The target is an IS110 family transposase from Spirosoma, possibly just one domain of it. The site consists of a beta strand available for backbone pairing, a hydrophobic groove between that strand and a helix, and the neighbouring sheet surface and loops.

Target sequence: MDIRYFVGVDIAKATLDWAVYDGKKIVLQTNTPNTIAGIKTALRLLKTLPDWNPKQAVFCMEHTAPAARRHLQGPLA

The starting design, an 80-residue minibinder: GKRKVKFITKEIDKTAELIMDLIEEIFGDEDDGEIYVFAIPGSSSKRSLADLIREALKLLPESEKEYREALEEILRKLEQ

Computed backbone of the complex, before any changes:
Amino acid sequence: MDIRYFVGVDIAKATLDWAVYDGKKIVLQTNTPNTIAGIKTALRLLKTLPDWNPKQAVFCMEHTAPAARRHLQGPLA
Amino acid sequence: GKRKVKFITKEIDKTAELIMDLIEEIFGDEDDGEIYVFAIPGSSSKRSLADLIREALKLLPESEKEYREALEEILRKLEQ
Repeated sequence: MDIRYFVGVDIAKATLDWAVYDGKKIVLQTNTPNTIAGIKTALRLLKTLPDWNPKQAVFCMEHTAPAARRHLQGPLA
Repeated sequence: GKRKVKFITKEIDKTAELIMDLIEEIFGDEDDGEIYVFAIPGSSSKRSLADLIREALKLLPESEKEYREALEEILRKLEQ
């Protein structure tokens, strides 16, 4: 397997933080809204990377686990 | 089908699922290649790319040897 890009995504409630590593340095950092349009914008930006081939990329997303959010210990009702 | 999303199984955020679906929509085609996607439970602290890779390696089933080798190589390059 010949991986050229590692794409990291930090998922927050309102925004997504994207970072791309090419094996030497971070070559793209951007944020977008946490929306369909925002995600598509970020994914289209990946196409501008040199020799972009999604089959040679790894996507890794960090998201808030439901347990980590937990109900904020708020009242059930 | 060539999509390999195997590591995110118990509780995945709706946004992570949406991102995976959009990756398939925008980059998926009839080619036999696979797109590697991981989703990792987050913490209150923002992580570096190296830390994300370490967490992915912890979650990766041992049967996923190719993914493990790819992530370990990226991690070595990040840490030199």

All structures and binding effects here are predictions from evaluating computer-built interfaces, not measurements.

Initially, the binder's first helix lies in the groove, its second strand pairs with target Phe59 and Met61, and its other two helices cover target Phe6 and Tyr21. Each mutant is made from the best design so far and compared with it, and changes carry forward only where I say so.

The first mutant is Ala16→Ser/Phe27→Gln/Lys46→Met/Lys77→Ile. Binder Ala16 touches target Met61 and His63, Phe27 fills a target pocket of Leu43, Leu46, Lys47, Trp52, Pro54 and Phe59, and both lysines make little contact. It ranks lower. Gln27 hydrogen-bonds to target Trp52 and the Leu43 backbone but loses Leu46 and Phe59. Poorer pocket filling is a plausible cause, though the changes aren't separated.

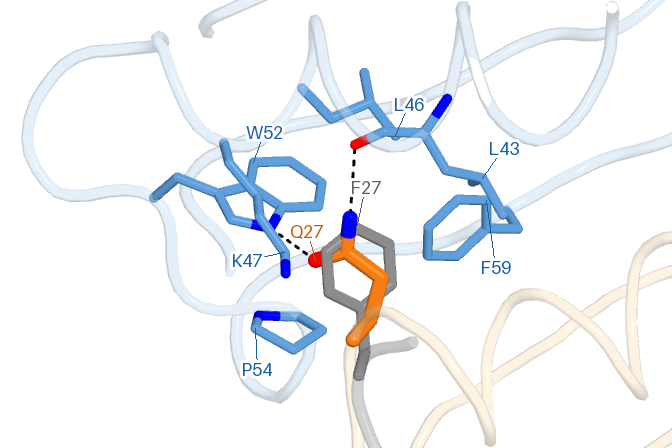
Phe27→Gln among target Leu43, Trp52 and Phe59, with the old side chain gray, the new one orange and target residues blue. Each close-up shows one of several predicted models, with close polar atoms joined by dashes; a bond that most other predictions lack is treated as absent in the text.

In Glu11→Ala/Glu25→Met/Val37→Glu/Pro41→Ser, the original Glu25 forms a salt bridge with target Lys40, Val37 rests on target Phe59, and the other two graze target His63. The predicted effect is strongly negative. No reliable bound arrangement emerges, so I can only suspect the charge placed against Phe59, perhaps compounded by removing the salt bridge.

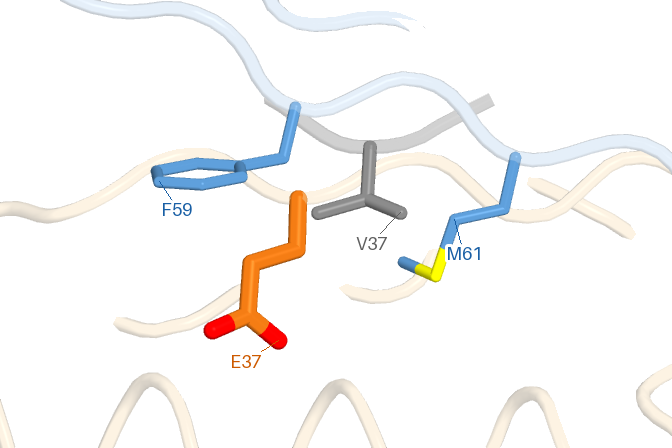
Val37→Glu with target Phe59 and Met61.

Phe27→Val changes only the first-helix residue that fills the pocket. Predicted binding is reduced. Of the pocket's residues, valine reaches just target Pro54, and binder Ile26 slips off target Lys40. Being hydrophobic apparently isn't enough here without the size to span the pocket.

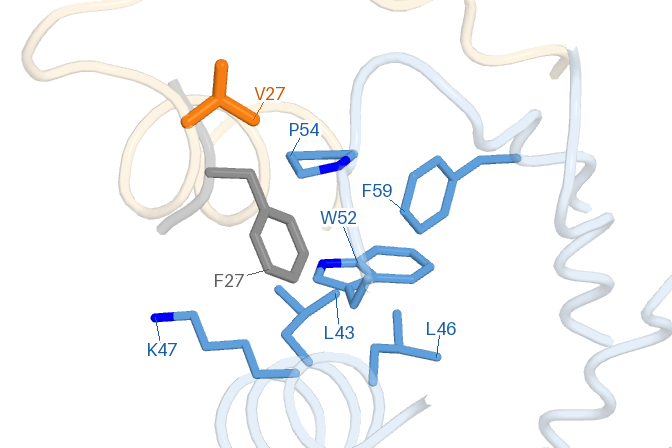
Phe27→Val with target Leu43, Trp52, Pro54 and Phe59.

Next comes Asp13→Glu/Leu22→Met/Ala39→Met/Lys77→Val. Binder Asp13 touches target His63, Leu22 sits against target Ile36, Ile39 and Lys40, and the others make glancing contact. This mutant ranks lower. Met22 loses target Ile36, Met39 reaches target Ile11, Met61 and His63, and the binder shifts, so the added bulk may be displacing it.

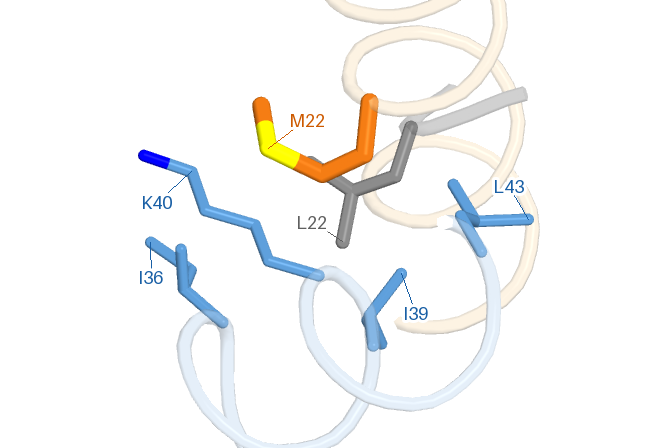
Leu22→Met beside target Ile36, Ile39 and Lys40.

Thr15→Ser/Met20→Arg/Tyr36→Glu/Val37→Leu spans the first helix and pairing strand. Thr15 contacts target Ile11 and Asn34, Tyr36 covers target Met1, Val37 meets target Phe59, and Met20 has no stable partner. The set is predicted to be harmful. Ser15 and Glu36 keep their hydrogen bonds but give up Ile11 and Met1, which may outweigh Leu37's new contact with target Met61.

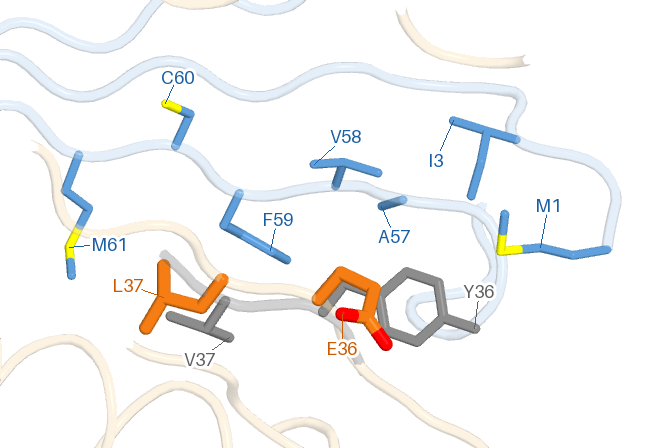
Tyr36→Glu/Val37→Leu near target Met1, Phe59 and Met61.

Glu11→Gln removes the charge from a loop residue that only brushes target His63. Predicted binding is essentially unchanged. Glutamine stays just as peripheral, suggesting that this charge matters little in the starting design.

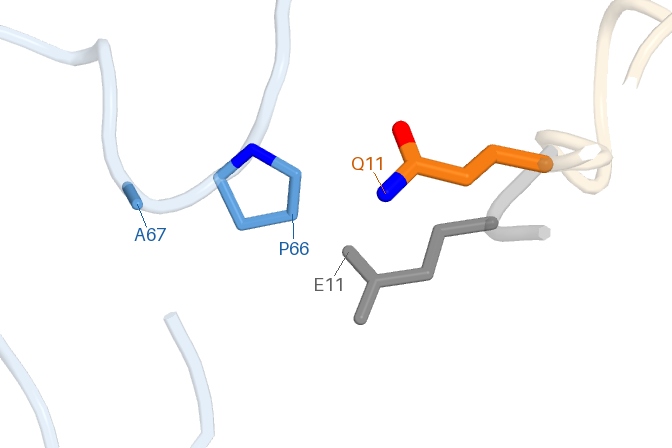
Glu11→Gln with target Pro66 and Ala67.

Ala16→Ser/Phe27→Val/Lys46→Ser/Leu78→Asn replaces the alanine on target Met61 and His63, the pocket phenylalanine, an unengaged lysine and a leucine on target Tyr21. It ranks far lower. Asn78 gains a hydrogen bond to that tyrosine, but Val27 again reaches only target Pro54, and the first helix loses packing on target Ile11 and Ile36 along with its salt bridge. Loosening along that helix probably contributes.

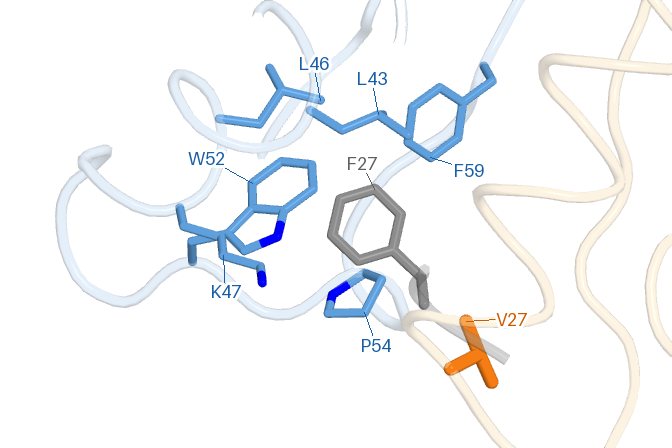
Phe27→Val amid target Leu43, Leu46, Trp52 and Pro54.

Val37→Ala trims the strand side chain resting on target Phe59. The change is predicted to be harmless, with no gain either. Alanine only skims target Phe59 and Met61, so valine's packing seems dispensable, perhaps because backbone pairing holds the strand.

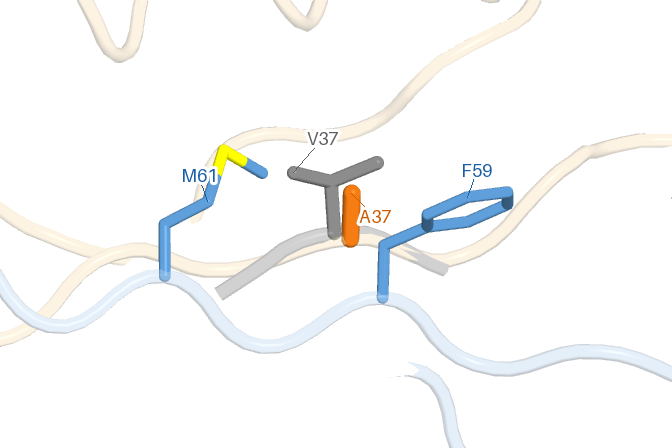
Val37→Ala opposite target Phe59 and Met61.

Phe27→Tyr adds a hydroxyl to the ring in the pocket by target Trp52. It ranks about the same, and the starting design stays. Tyrosine keeps target Leu43, Lys47, Trp52 and Pro54 and hydrogen-bonds to the Leu43 backbone, possibly offsetting lost contact with Leu46 and Phe59. An aromatic ring seems to be what suits this pocket.

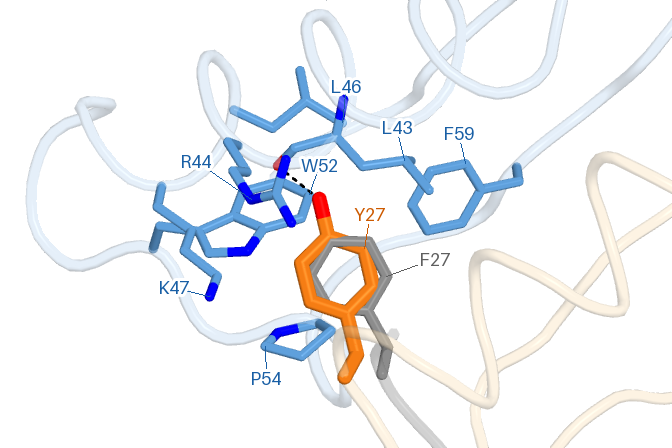
Phe27→Tyr with target Leu43, Lys47, Trp52 and Pro54.

Ile74→Glu puts an acid in the third helix, where isoleucine lies against target Phe6 and Tyr21. Predicted binding is greatly improved, making this the best design so far. Glu74 retains only Phe6, while binder Leu71 gains target Ile3 and binder Pro41 gains target His63. No new salt bridge appears. The binder may settle differently, but these contacts don't explain so large a gain.

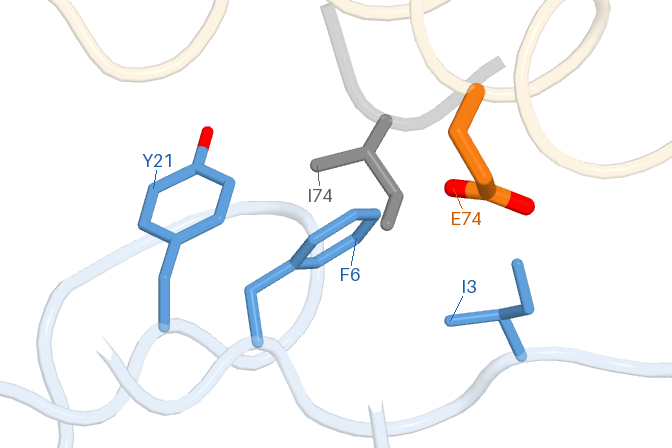
Ile74→Glu near target Ile3, Phe6 and Tyr21.

With Glu74 carried forward, the next mutant is Ala16→Leu/Ile23→Arg/Ile26→Thr/Ile35→Val. Ala16 touches target Met61, and the isoleucines together cover target Lys40, Leu43, Pro54, Lys55 and Phe59. Predicted binding is sharply reduced. Arg23 hydrogen-bonds to the target Pro54 backbone but brings charge into the groove, Thr26 loses target Lys40, and Val35 disengages. The groove likely prefers the original hydrophobic set.

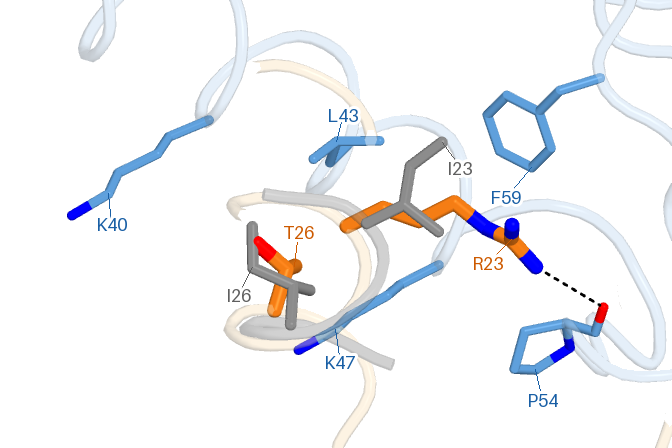
Ile23→Arg/Ile26→Thr facing target Lys40, Leu43, Pro54 and Phe59.

In Ile23→Trp/Phe27→Met/Asp32→Tyr/Ala39→Ile, the first two original residues share target Leu43 and Phe59, while the other two hardly reach the target. The predicted effect is negative. Trp23 extends to target Trp52 and Pro54, Met27 keeps only Pro54, and binder Ile19 leaves target Ile11 and Leu16. Moving the aromatic ring one turn along the helix may disturb its fit.

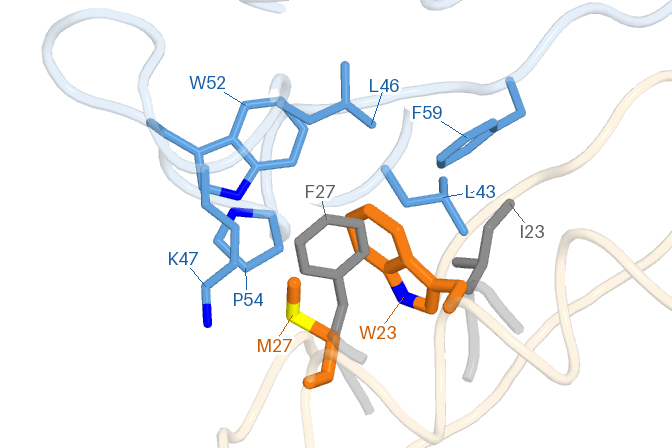
Ile23→Trp/Phe27→Met among target Leu43, Trp52, Pro54 and Phe59.

Asp13→Tyr changes a loop residue lying against target His63. This one ranks lower. Tyrosine keeps His63 and adds target Ile11, but binder Ile40 and Gly42 lose their backbone hydrogen bonds to His63. The ring appears to gain packing at the expense of pairing just beyond the strand.

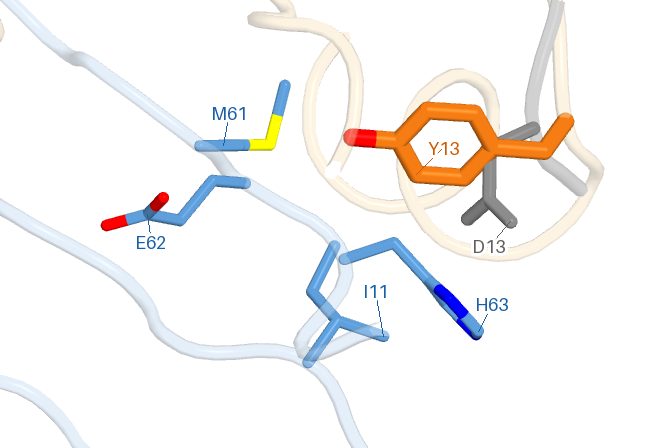
Asp13→Tyr beside target Ile11 and His63.

Val37→Ile adds one carbon to the side chain on target Phe59. It is predicted to be very harmful. Isoleucine still touches Phe59, but binder Ile35 loses target Lys55 and binder Pro41 loses target His63, despite gains elsewhere. Since alanine is tolerated in the starting design, crowding is a reasonable guess, though the size of the drop is unexplained.

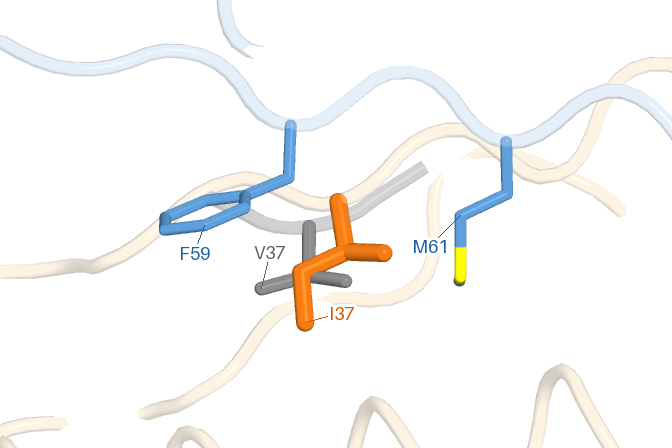
Val37→Ile against target Phe59 and Met61.

Glu11→His alters a loop residue that, in the best design so far, rests against target His63. Predicted binding is reduced. Histidine finds no lasting partner, and although binder Asp13 gains a hydrogen bond to target His63, binder Ile40 and Pro41 lose their hold on it. The arrangement around His63 seems easy to upset.

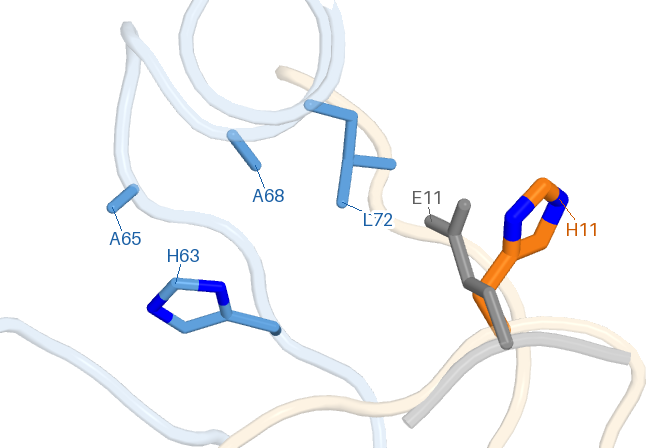
Glu11→His with target His63, Ala68 and Leu72.

Now take Tyr36→Gln/Gly42→Leu/Leu52→Glu/Tyr67→Ser. Tyr36 and Gly42 make backbone bonds to target Phe59 and His63 respectively, Leu52 touches target Glu62, and Tyr67 covers target Met1, Ile3 and Val58. The mutant ranks much lower. Gln36 keeps its backbone bond, but Leu42 does not, Ser67 detaches, and Glu52 leaves target Glu62. Lost packing, lost pairing and repulsion between the acids could all contribute.

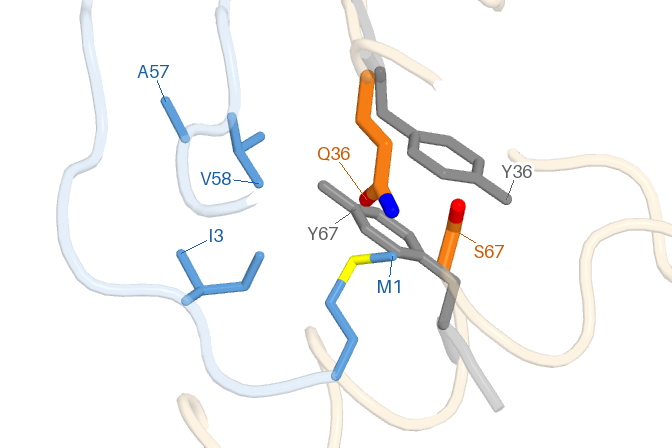
Tyr36→Gln/Tyr67→Ser near target Met1, Ile3 and Val58.

Ala16→Leu/Ser43→Arg/Leu71→Gln/Glu74→Val replaces residues touching target Met61, Glu62 (faintly), Ile3 and Phe6, in that order. The predicted effect is large and negative. Leu16 adds target Ile11, but the binder shifts, Gln71 loses target Ile3, and Val74 has no consistent contact. Crowding at position 16 or release of the third helix may be responsible.

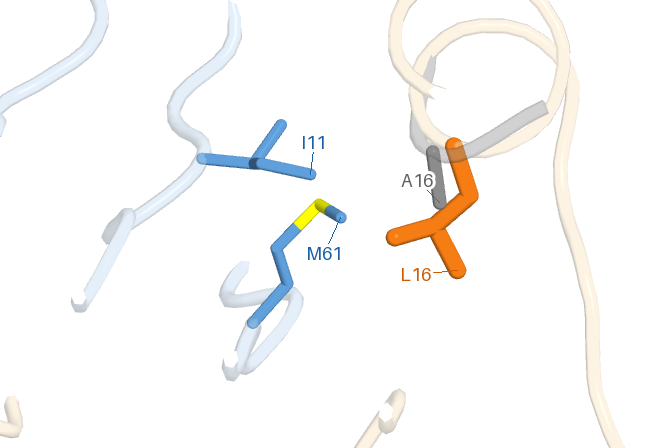
Ala16→Leu beside target Ile11 and Met61.

In Leu18→Ile/Gly33→Asn/Phe38→His/Glu74→Arg, Leu18 starts on target Ile36 and Ile39, Gly33 near target Lys55, Phe38 on target Val58 and Cys60, and Glu74 on target Phe6. Predicted binding is greatly reduced. Asn33 reaches target Lys55, and His38 preserves strand pairing but loses target Val58, while Ile18 and Arg74 largely withdraw. Several packing losses probably add up.

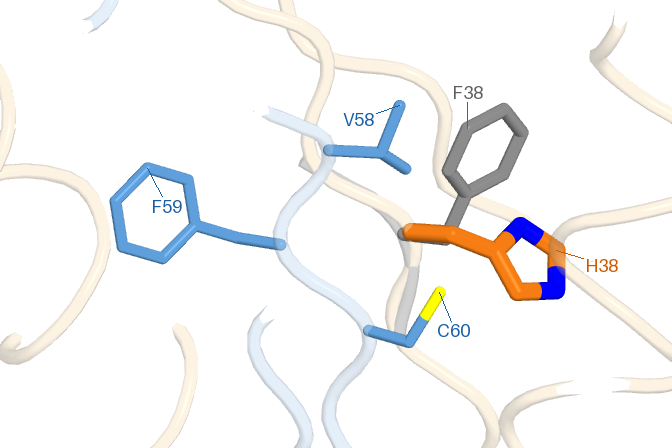
Phe38→His with target Val58, Phe59 and Cys60.

Asp13→Ser/Ala16→Asp/Ser43→Pro/Tyr67→Met changes the residues on target His63 and Met61, the serine grazing target Glu62, and the tyrosine over target Met1, Ile3 and Val58. It ranks higher and becomes the best design so far. Ser13 hydrogen-bonds to target His63, Asp16 forms a salt bridge with target Arg69, Pro43 meets target Pro66, and Met67 keeps target Met1 and Val58. Binder Phe7 and Lys10 also engage the target's C-terminal stretch. Recruiting that stretch plausibly outweighs a few losses, including binder Ile40's bond to target His63, but no single change can take the credit.

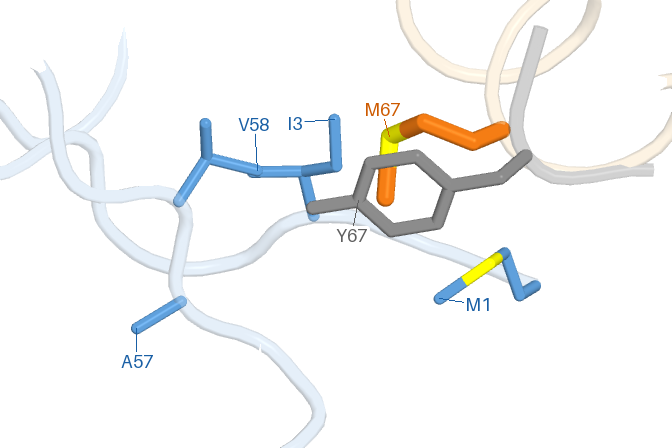
Tyr67→Met near target Met1, Ile3 and Val58.

The overall best design carries Asp13→Ser/Ala16→Asp/Ser43→Pro/Tyr67→Met/Ile74→Glu. It ranks far higher than the start, and its interface is confidently predicted.

Its sequence: GKRKVKFITKEISKTDELIMDLIEEIFGDEDDGEIYVFAIPGPSSKRSLADLIREALKLLPESEKEMREALEEELRKLEQ

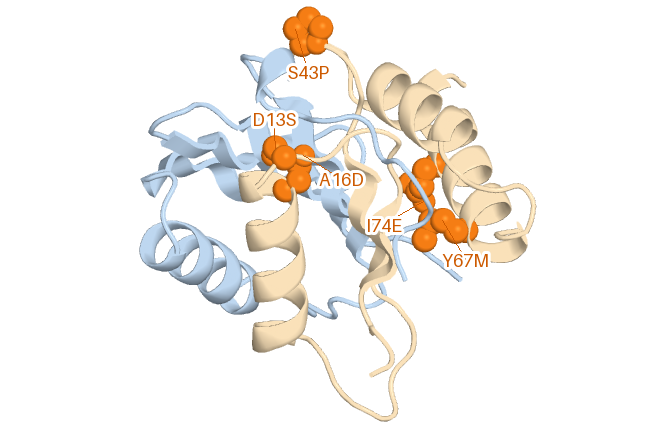
The final complex, with the target pale blue, the binder pale orange and side chains that differ from the start as orange spheres.

For this target, the predictions favor a hydrophobic helix face in the groove: binder Leu18, Ile19, Leu22, Ile23 and Ile26, ending in phenylalanine or tyrosine at 27. Beside it, binder positions 36 to 40 pair with the backbone of target Phe59 and Met61, with a small side chain at 37 and Phe38 over target Val58 and Cys60.

Around that core, they favor glutamate at binder position 74, the only improvement isolated to one change. Ser13, Asp16, Pro43 and Met67 are favored as a group, with the first three engaging target His63, Arg69 and Pro66. The predictions argue against valine at 27, isoleucine at 37, tyrosine at 13 and histidine at 11. Less certainly, because the evidence comes from combined changes, they also disfavor charge at 23 or 37, leucine at 16, and giving up hydrophobic contact at 67 and 71.